# Substitutions in a minibinder against a DUF306 protein

The target was a DUF306 domain-containing protein from Prevotellaceae.

Target sequence: MKKLFMPMCFAAVLTFFSACGTTGKALSSLDALNGEWKITQVEGQNLTAQPGEKEAFMGFDVKENRLYGCTGCNNLLGGLQADAKKHTISFGQTGSTRMMCENMETEQKVLGAMAKVEKYEISANGVMLLKAADGTTVMTLQKK

Starting binder sequence: QDKETIEKYKQGIREIYVDYPKDPNSGITKKDIAELIRQAFLDRFGIKLPSDLSEEELEEILAA

The two are predicted to dock like this:
Amino acid sequence: MKKLFMPMCFAAVLTFFSACGTTGKALSSLDALNGEWKITQVEGQNLTAQPGEKEAFMGFDVKENRLYGCTGCNNLLGGLQADAKKHTISFGQTGSTRMMCENMETEQKVLGAMAKVEKYEISANGVMLLKAADGTTVMTLQKK
Amino acid sequence: QDKETIEKYKQGIREIYVDYPKDPNSGITKKDIAELIRQAFLDRFGIKLPSDLSEEELEEILAA
Repeated sequence: MKKLFMPMCFAAVLTFFSACGTTGKALSSLDALNGEWKITQVEGQNLTAQPGEKEAFMGFDVKENRLYGCTGCNNLLGGLQADAKKHTISFGQTGSTRMMCENMETEQKVLGAMAKVEKYEISANGVMLLKAADGTTVMTLQKK
Repeated sequence: QDKETIEKYKQGIREIYVDYPKDPNSGITKKDIAELIRQAFLDRFGIKLPSDLSEEELEEILAA
């Protein structure tokens, strides 16, 4: 009797969460992609930070469709296009800083791999694989 | 900000380099270019540009 009225109050709260769920559905379509991801491997090679290098990472702002990040040397920004149903991702043309670092190899590897990216996978342990069209993994990232 | 300090910032901006596509269809905005300038200035000099320098001011100084 009195506890049966509590289910109706919970149903109203659940209805309120369902309205947030509609917003959450739009967010959860790309929500797992959103945020900052440390680049740990490029084309099967581990990235080892050298003295004076910045952290190599990619940031995705899925609400604004924006890419930002660092190659280990220069900062990047640009457009982001992603489809959570197809698990596709692409980067538009990018802008960058133009600094000369002591070692430019990491930047060259990161930029070369980024140009090949067409697909993504995200695991439950916070690992992202960025893949070429043929399914070859070209970058491995870890959620920061 | 006094005028001498602002002129030092402007001179510093002329010493930095940024790269971005010139294609108007690239999706790179004036806001993006200003952000690149701020990041490059911080990388080069270790100090942040004042937030009251506008996107237009930064672009003008870099283009000069």

All structures and binding changes here came from a computational model assessing predicted interfaces, and none was measured.

## Trial 1: K31E

Replacing Lys31 with glutamate in the binder's second helix was predicted to be very harmful. Neither residue kept up a contact with the target, so the contacts did not explain the loss. The charge reversal may have acted at a distance or within the binder itself. The starting design remained the template, meaning the best design so far, on which the next substitution was made.

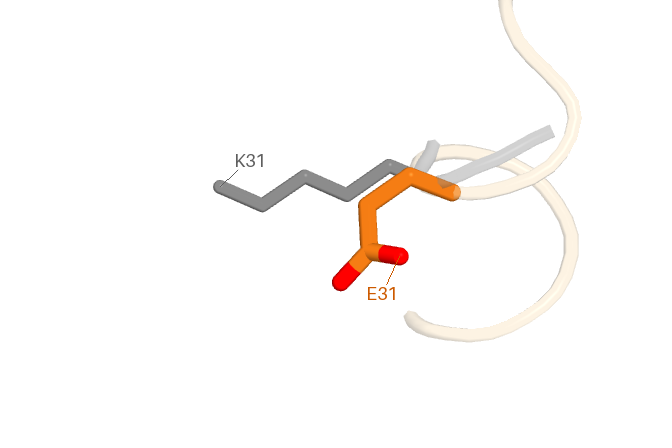
K31E, with no target residue near enough to draw; close-ups show the old side chain in gray, the new one in orange and any target residues in blue. Only one of the repeated predictions is pictured each time, with dashes for its possible hydrogen bonds; the text counts only contacts that most of the models share.

## Trial 2: K48T

With threonine in place of Lys48, in a binder loop, the modelled interaction got weaker. Neither side chain engaged the target consistently. Elsewhere, binder Asp43 gained a hydrogen bond to target Asn75, while binder Ala40 stopped resting against target Thr97. Any effect was probably indirect, and Lys48 stayed.

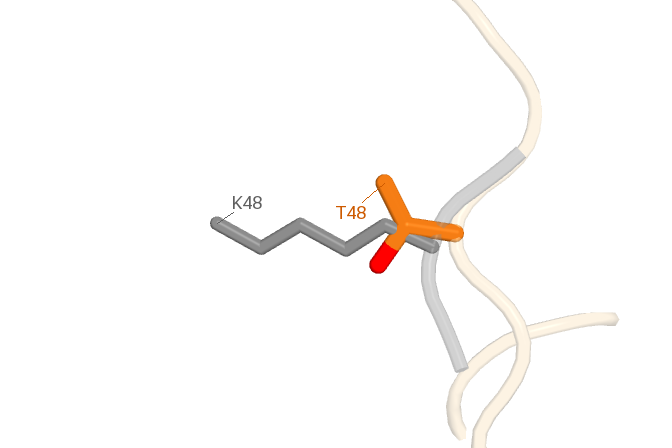
K48T, with no target residue close enough to be shown.

## Trial 3: D19S

Changing the binder's loop residue Asp19 to serine gave a much poorer predicted binder. Asp19 had made a backbone-to-backbone hydrogen bond with target Ser96 and lain against target Arg98. The variant could not be placed on the target with confidence, so its contacts were unknown. A small, neutral serine plausibly suited the positively charged arginine less well than aspartate, which was retained.

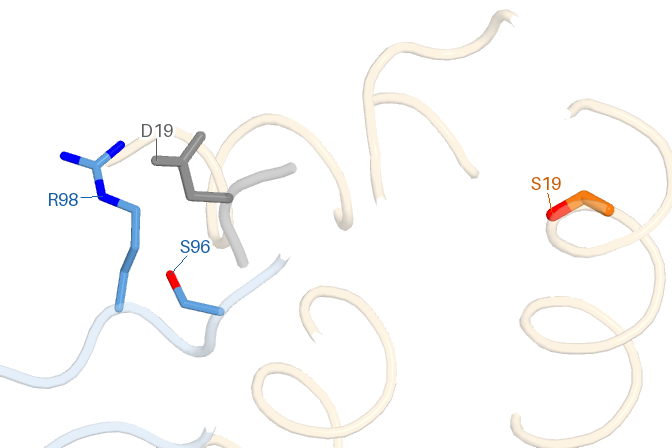
D19S, with the variant laid onto the earlier design's pose beside target Ser96 and Arg98.

## Trial 4: D32Q

Glutamine in place of Asp32, on the binder's second helix, came out far behind in the prediction. The aspartate had formed a salt bridge with target Arg66 and touched target Leu77, whereas the variant had no reliable modelled position. Glutamine can form hydrogen bonds but carries no charge, so losing the ion pair was a likely contributor. The template was unchanged.

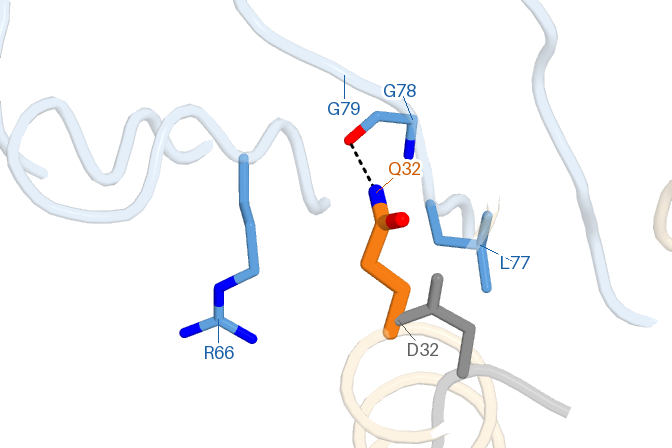
D32Q near target Arg66, Leu77, Gly78 and Gly79.

## Trial 5: Q39M

Swapping Gln39 for methionine, further along the same helix, was predicted to be helpful. Gln39 had both hydrogen-bonded to target Asn75 and leaned against it. Met39 kept the close contact without the hydrogen bond, and binder Ala40 lost its packing against target Thr97.

The hydrogen bond was apparently dispensable, although these contacts alone did not account for the gain. One possibility is that methionine was easier than glutamine to withdraw from water at this spot. The Q39M variant became the template.

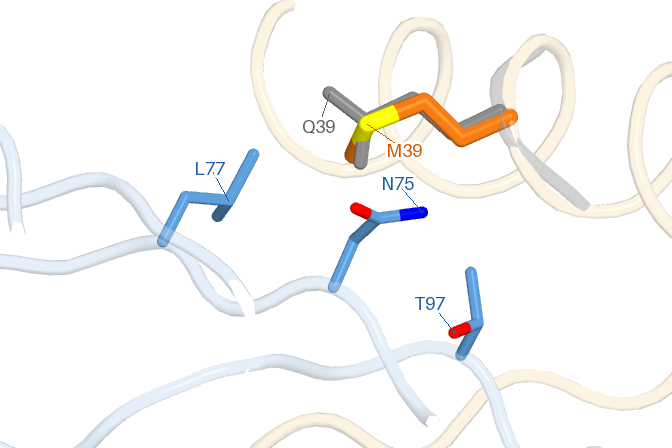
Q39M alongside target Asn75, Leu77 and Thr97.

## Trial 6: V18I

The modelled interaction got much weaker when the binder's loop residue Val18 became isoleucine. Both side chains only grazed target Ser96, Thr97 and Arg98, and binder Asp43 gained a hydrogen bond to target Asn75, so the contacts offered no clear cause.

Position 18 lay between binder Tyr17 and Asp19, whose backbones both bonded to the target's backbone. Even a little extra bulk might have strained that arrangement. Val18 was kept.

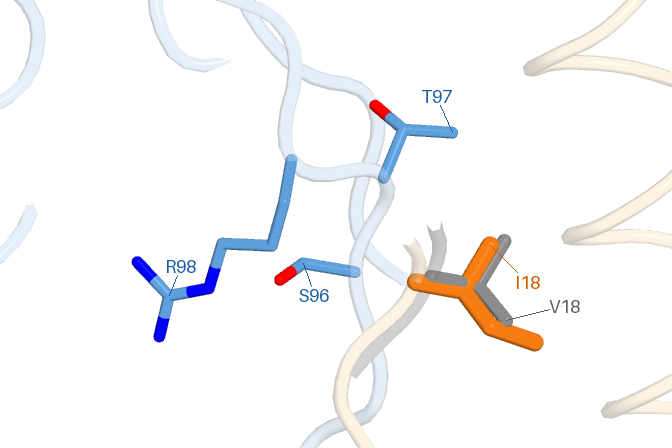
V18I next to target Ser96, Thr97 and Arg98.

## Trial 7: D19T

Threonine in place of the binder's Asp19 made a poorer predicted binder. In the current template, Asp19 formed a salt bridge with target Arg98, besides resting against it and bonding to the backbone of target Ser96. Thr19 preserved the backbone bond and packed against both residues, but could not supply the salt bridge.

New hydrogen bonds appeared elsewhere, from binder Glu15 and Arg44 to target Arg98 and from binder Asp43 to target Asn75, without making up the difference. Together with the serine result, this suggested that a negative charge was valuable here. The template kept Asp19.

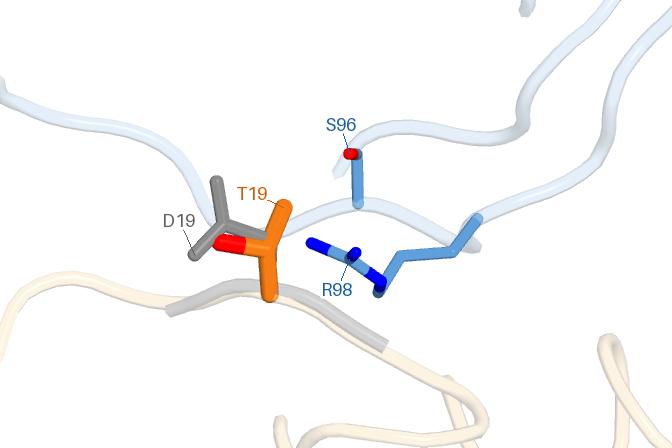
D19T with target Ser96 and Arg98.

## Trial 8: L36E

Substituting glutamate for Leu36, in the binder's second helix, was predicted to be severely harmful. Leucine had covered target Leu77, Gly95 and Ser96, and no dependable arrangement of the complex emerged for the variant. A surface formed by a leucine and two small, uncharged residues would probably do little to compensate a carboxylate for leaving water. The substitution was dropped.

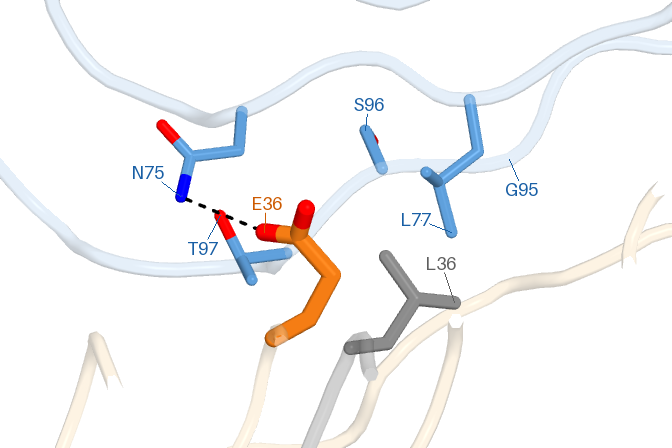
L36E among target Asn75, Leu77, Gly95, Ser96 and Thr97.

## Trial 9: P21M

The variant with methionine at the binder's loop residue Pro21 finished far behind the template in the prediction. Proline had sat against target Gln93, but the variant's placement was too uncertain to assign contacts. Because proline restricts the backbone, it may have held the loop in shape for the nearby pairing with the target. Pro21 remained.

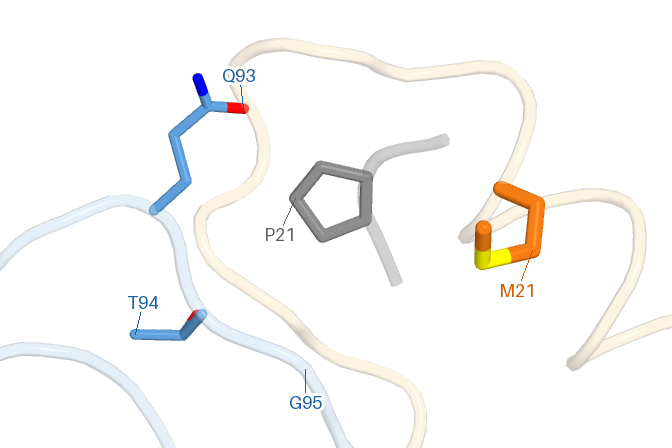
P21M, with the variant laid onto the earlier design's pose near target Gln93, Thr94 and Gly95.

## Trial 10: I16G

When the binder's loop residue Ile16 became glycine, the modelled interaction got much stronger. Isoleucine had made no lasting target contact, and glycine only brushed target Arg98. The larger changes lay on the second helix, where binder Arg44 gained a hydrogen bond to the backbone of target Arg98 and settled against target Met99. Binder Asp43 also gained a hydrogen bond to target Asn75.

Removing a bulky side chain and freeing the backbone may have let the loop and helix seat more comfortably. Both hydrogen bonds had also appeared with D19T, so they were unlikely to be the whole explanation. The new template carried I16G+Q39M.

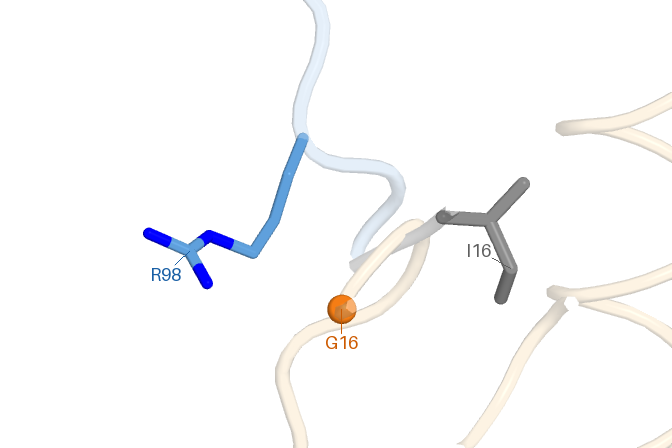
I16G beside target Arg98, with the old binder laid onto the new pose.

## Trial 11: L36T

Exchanging the binder's Leu36 for threonine produced a far poorer predicted binder. Where leucine had reached target Leu77, Gly95 and Ser96, threonine met Ser96 and Thr97. The shorter, more polar side chain thus gave up the hydrophobic contact with Leu77 and the cover over Gly95, which probably explained the loss. Leu36 stayed in the template.

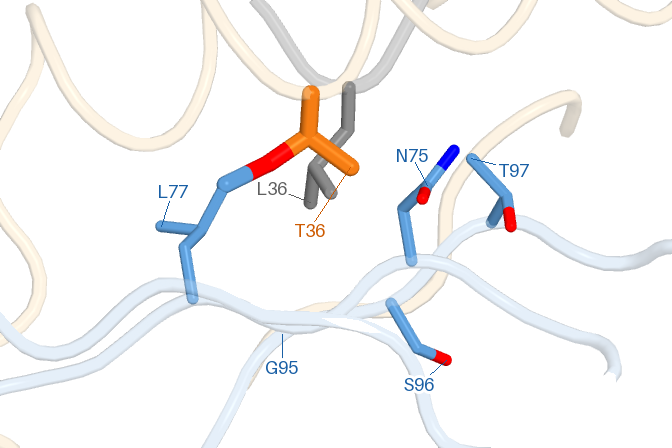
L36T facing target Asn75, Leu77, Gly95, Ser96 and Thr97.

## Trial 12: L36I

Isoleucine at the same binder position was predicted to be harmless, coming out about level with leucine. It preserved the contacts with target Leu77, Gly95 and Ser96 and added one with Thr97. Isoleucine branches near the backbone just as threonine does, so threonine's problem was more likely its size or polarity than its branching. With no clear gain, the template kept leucine.

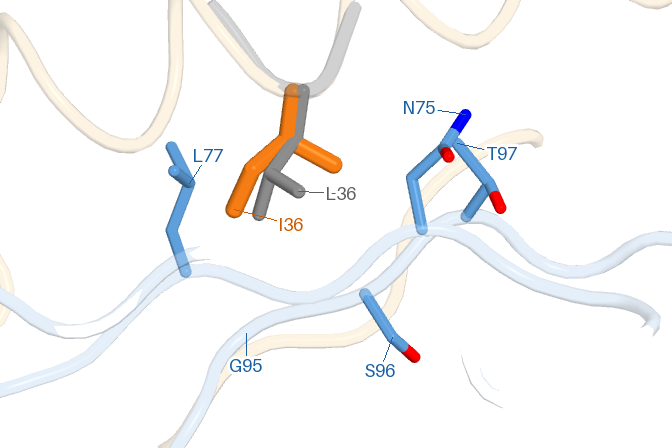
L36I with target Asn75, Leu77, Gly95, Ser96 and Thr97.

## Trial 13: A40T

Threonine in place of Ala40, on the binder's second helix, came out behind in the prediction. Alanine had only skimmed target Thr97, and threonine made similarly faint contact with target Thr97 and Met99.

Packing shifted elsewhere: binder Asp32 gained contact with target Leu77, and binder Leu36 with target Thr97, while binder Pro21 lost target Thr94 and binder Met39 lost target Leu77. The larger residue, which is also less suited to a helix, may have nudged the binder out of position. Ala40 was retained.

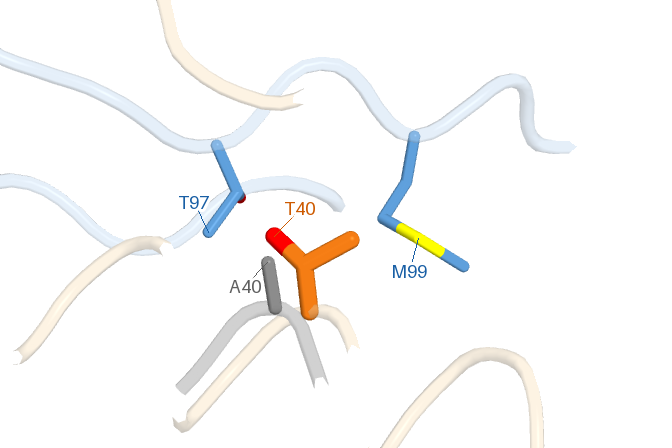
A40T near target Thr97 and Met99.

## Trial 14: D32L

Replacing the binder's Asp32 with leucine weakened the modelled interaction. Leucine lay against target Arg66, but the salt bridge that aspartate had made with it was gone. Both neutral replacements tried here, one polar and one hydrophobic, fell behind their templates, which pointed to charge as the useful feature. Asp32 stayed.

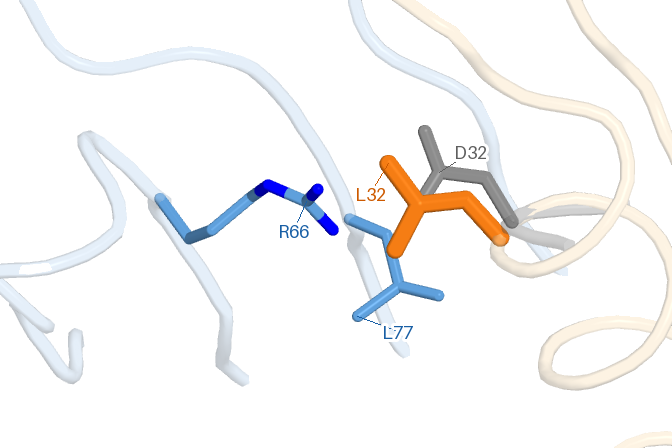
D32L beside target Arg66 and Leu77.

## Trial 15: L36G

Glycine at the binder's Leu36 was predicted to be highly harmful. The packing against target Leu77, Gly95 and Ser96 vanished, leaving only a glancing contact with Thr97. Binder Glu35 and Met39 lost touch with target Leu77 as well.

Binder Ile28 picked up target Leu77 and Gly78, and binder Gly16 gained a backbone hydrogen bond to target Arg98, but these did not compensate. The result again suggested a need for hydrophobic bulk at position 36, and glycine may also have loosened the helix. The template was unchanged.

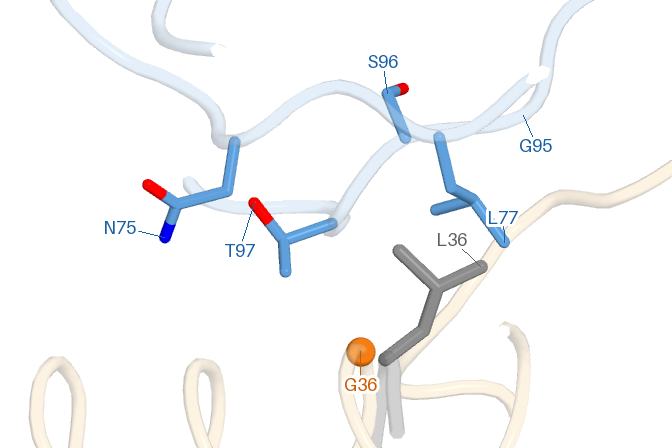
L36G opposite target Asn75, Leu77, Gly95, Ser96 and Thr97.

## Trial 16: M39D

Changing the binder's Met39 to aspartate left predicted binding about the same. In this template, methionine touched target Asn75 and Leu77. Aspartate gave up Leu77, but stayed against Asn75 and added a hydrogen bond to it.

Other binder residues made the opposite trade: Asp32 gained contact with target Leu77, and Asp43 lost its hydrogen bond to target Asn75. These exchanges may have roughly cancelled, and they suggested that position 39 did not have to be hydrophobic. Met39 was kept.

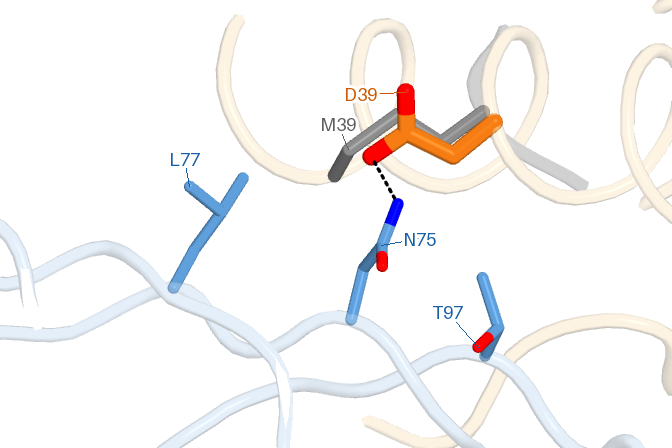
M39D alongside target Asn75, Leu77 and Thr97.

## The final design: I16G+Q39M

The best design overall carried I16G+Q39M. It came out far ahead of the starting binder in the prediction, and its interface was modelled with confidence.

Final binder sequence: QDKETIEKYKQGIREGYVDYPKDPNSGITKKDIAELIRMAFLDRFGIKLPSDLSEEELEEILAA

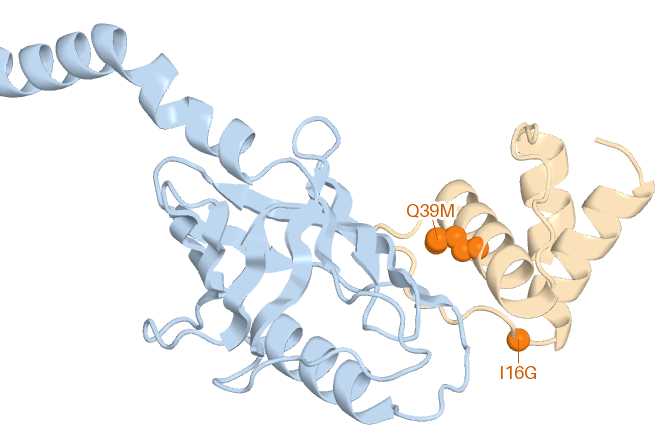
The whole final complex, with the target in pale blue, the binder in pale orange and the I16G+Q39M substitutions as orange spheres.

## What this target wants from a binder

The predictions favored a binder loop running along target residues Gln93 to Arg98. Binder Tyr17 and Asp19 made backbone hydrogen bonds with target Arg98 and Ser96, respectively, while binder Pro21, Ser26 and Ile28 between them covered target Gln93 and Thr94. This loop did best with glycine at 16, valine at 18, aspartate at 19 and proline at 21.

On the binder's second helix, the predictions favored leucine or isoleucine at 36, over target Leu77, Gly95 and Ser96, and a negative charge at 32, opposite target Arg66. Position 39, beside target Asn75, was more tolerant: methionine beat glutamine, and aspartate later roughly matched methionine. Binder Asp43 paired with target Lys54, binder Arg44 engaged target Arg98 and Met99, and binder Glu35 touched target Leu77, though none of these was varied.

The changes to avoid, according to the predictions, were neutral residues at binder positions 19 and 32, small or polar ones at 36, extra bulk at 18 or 40, and methionine at 21. K31E and K48T were also predicted to be harmful, so a position without a lasting target contact was not necessarily free to change.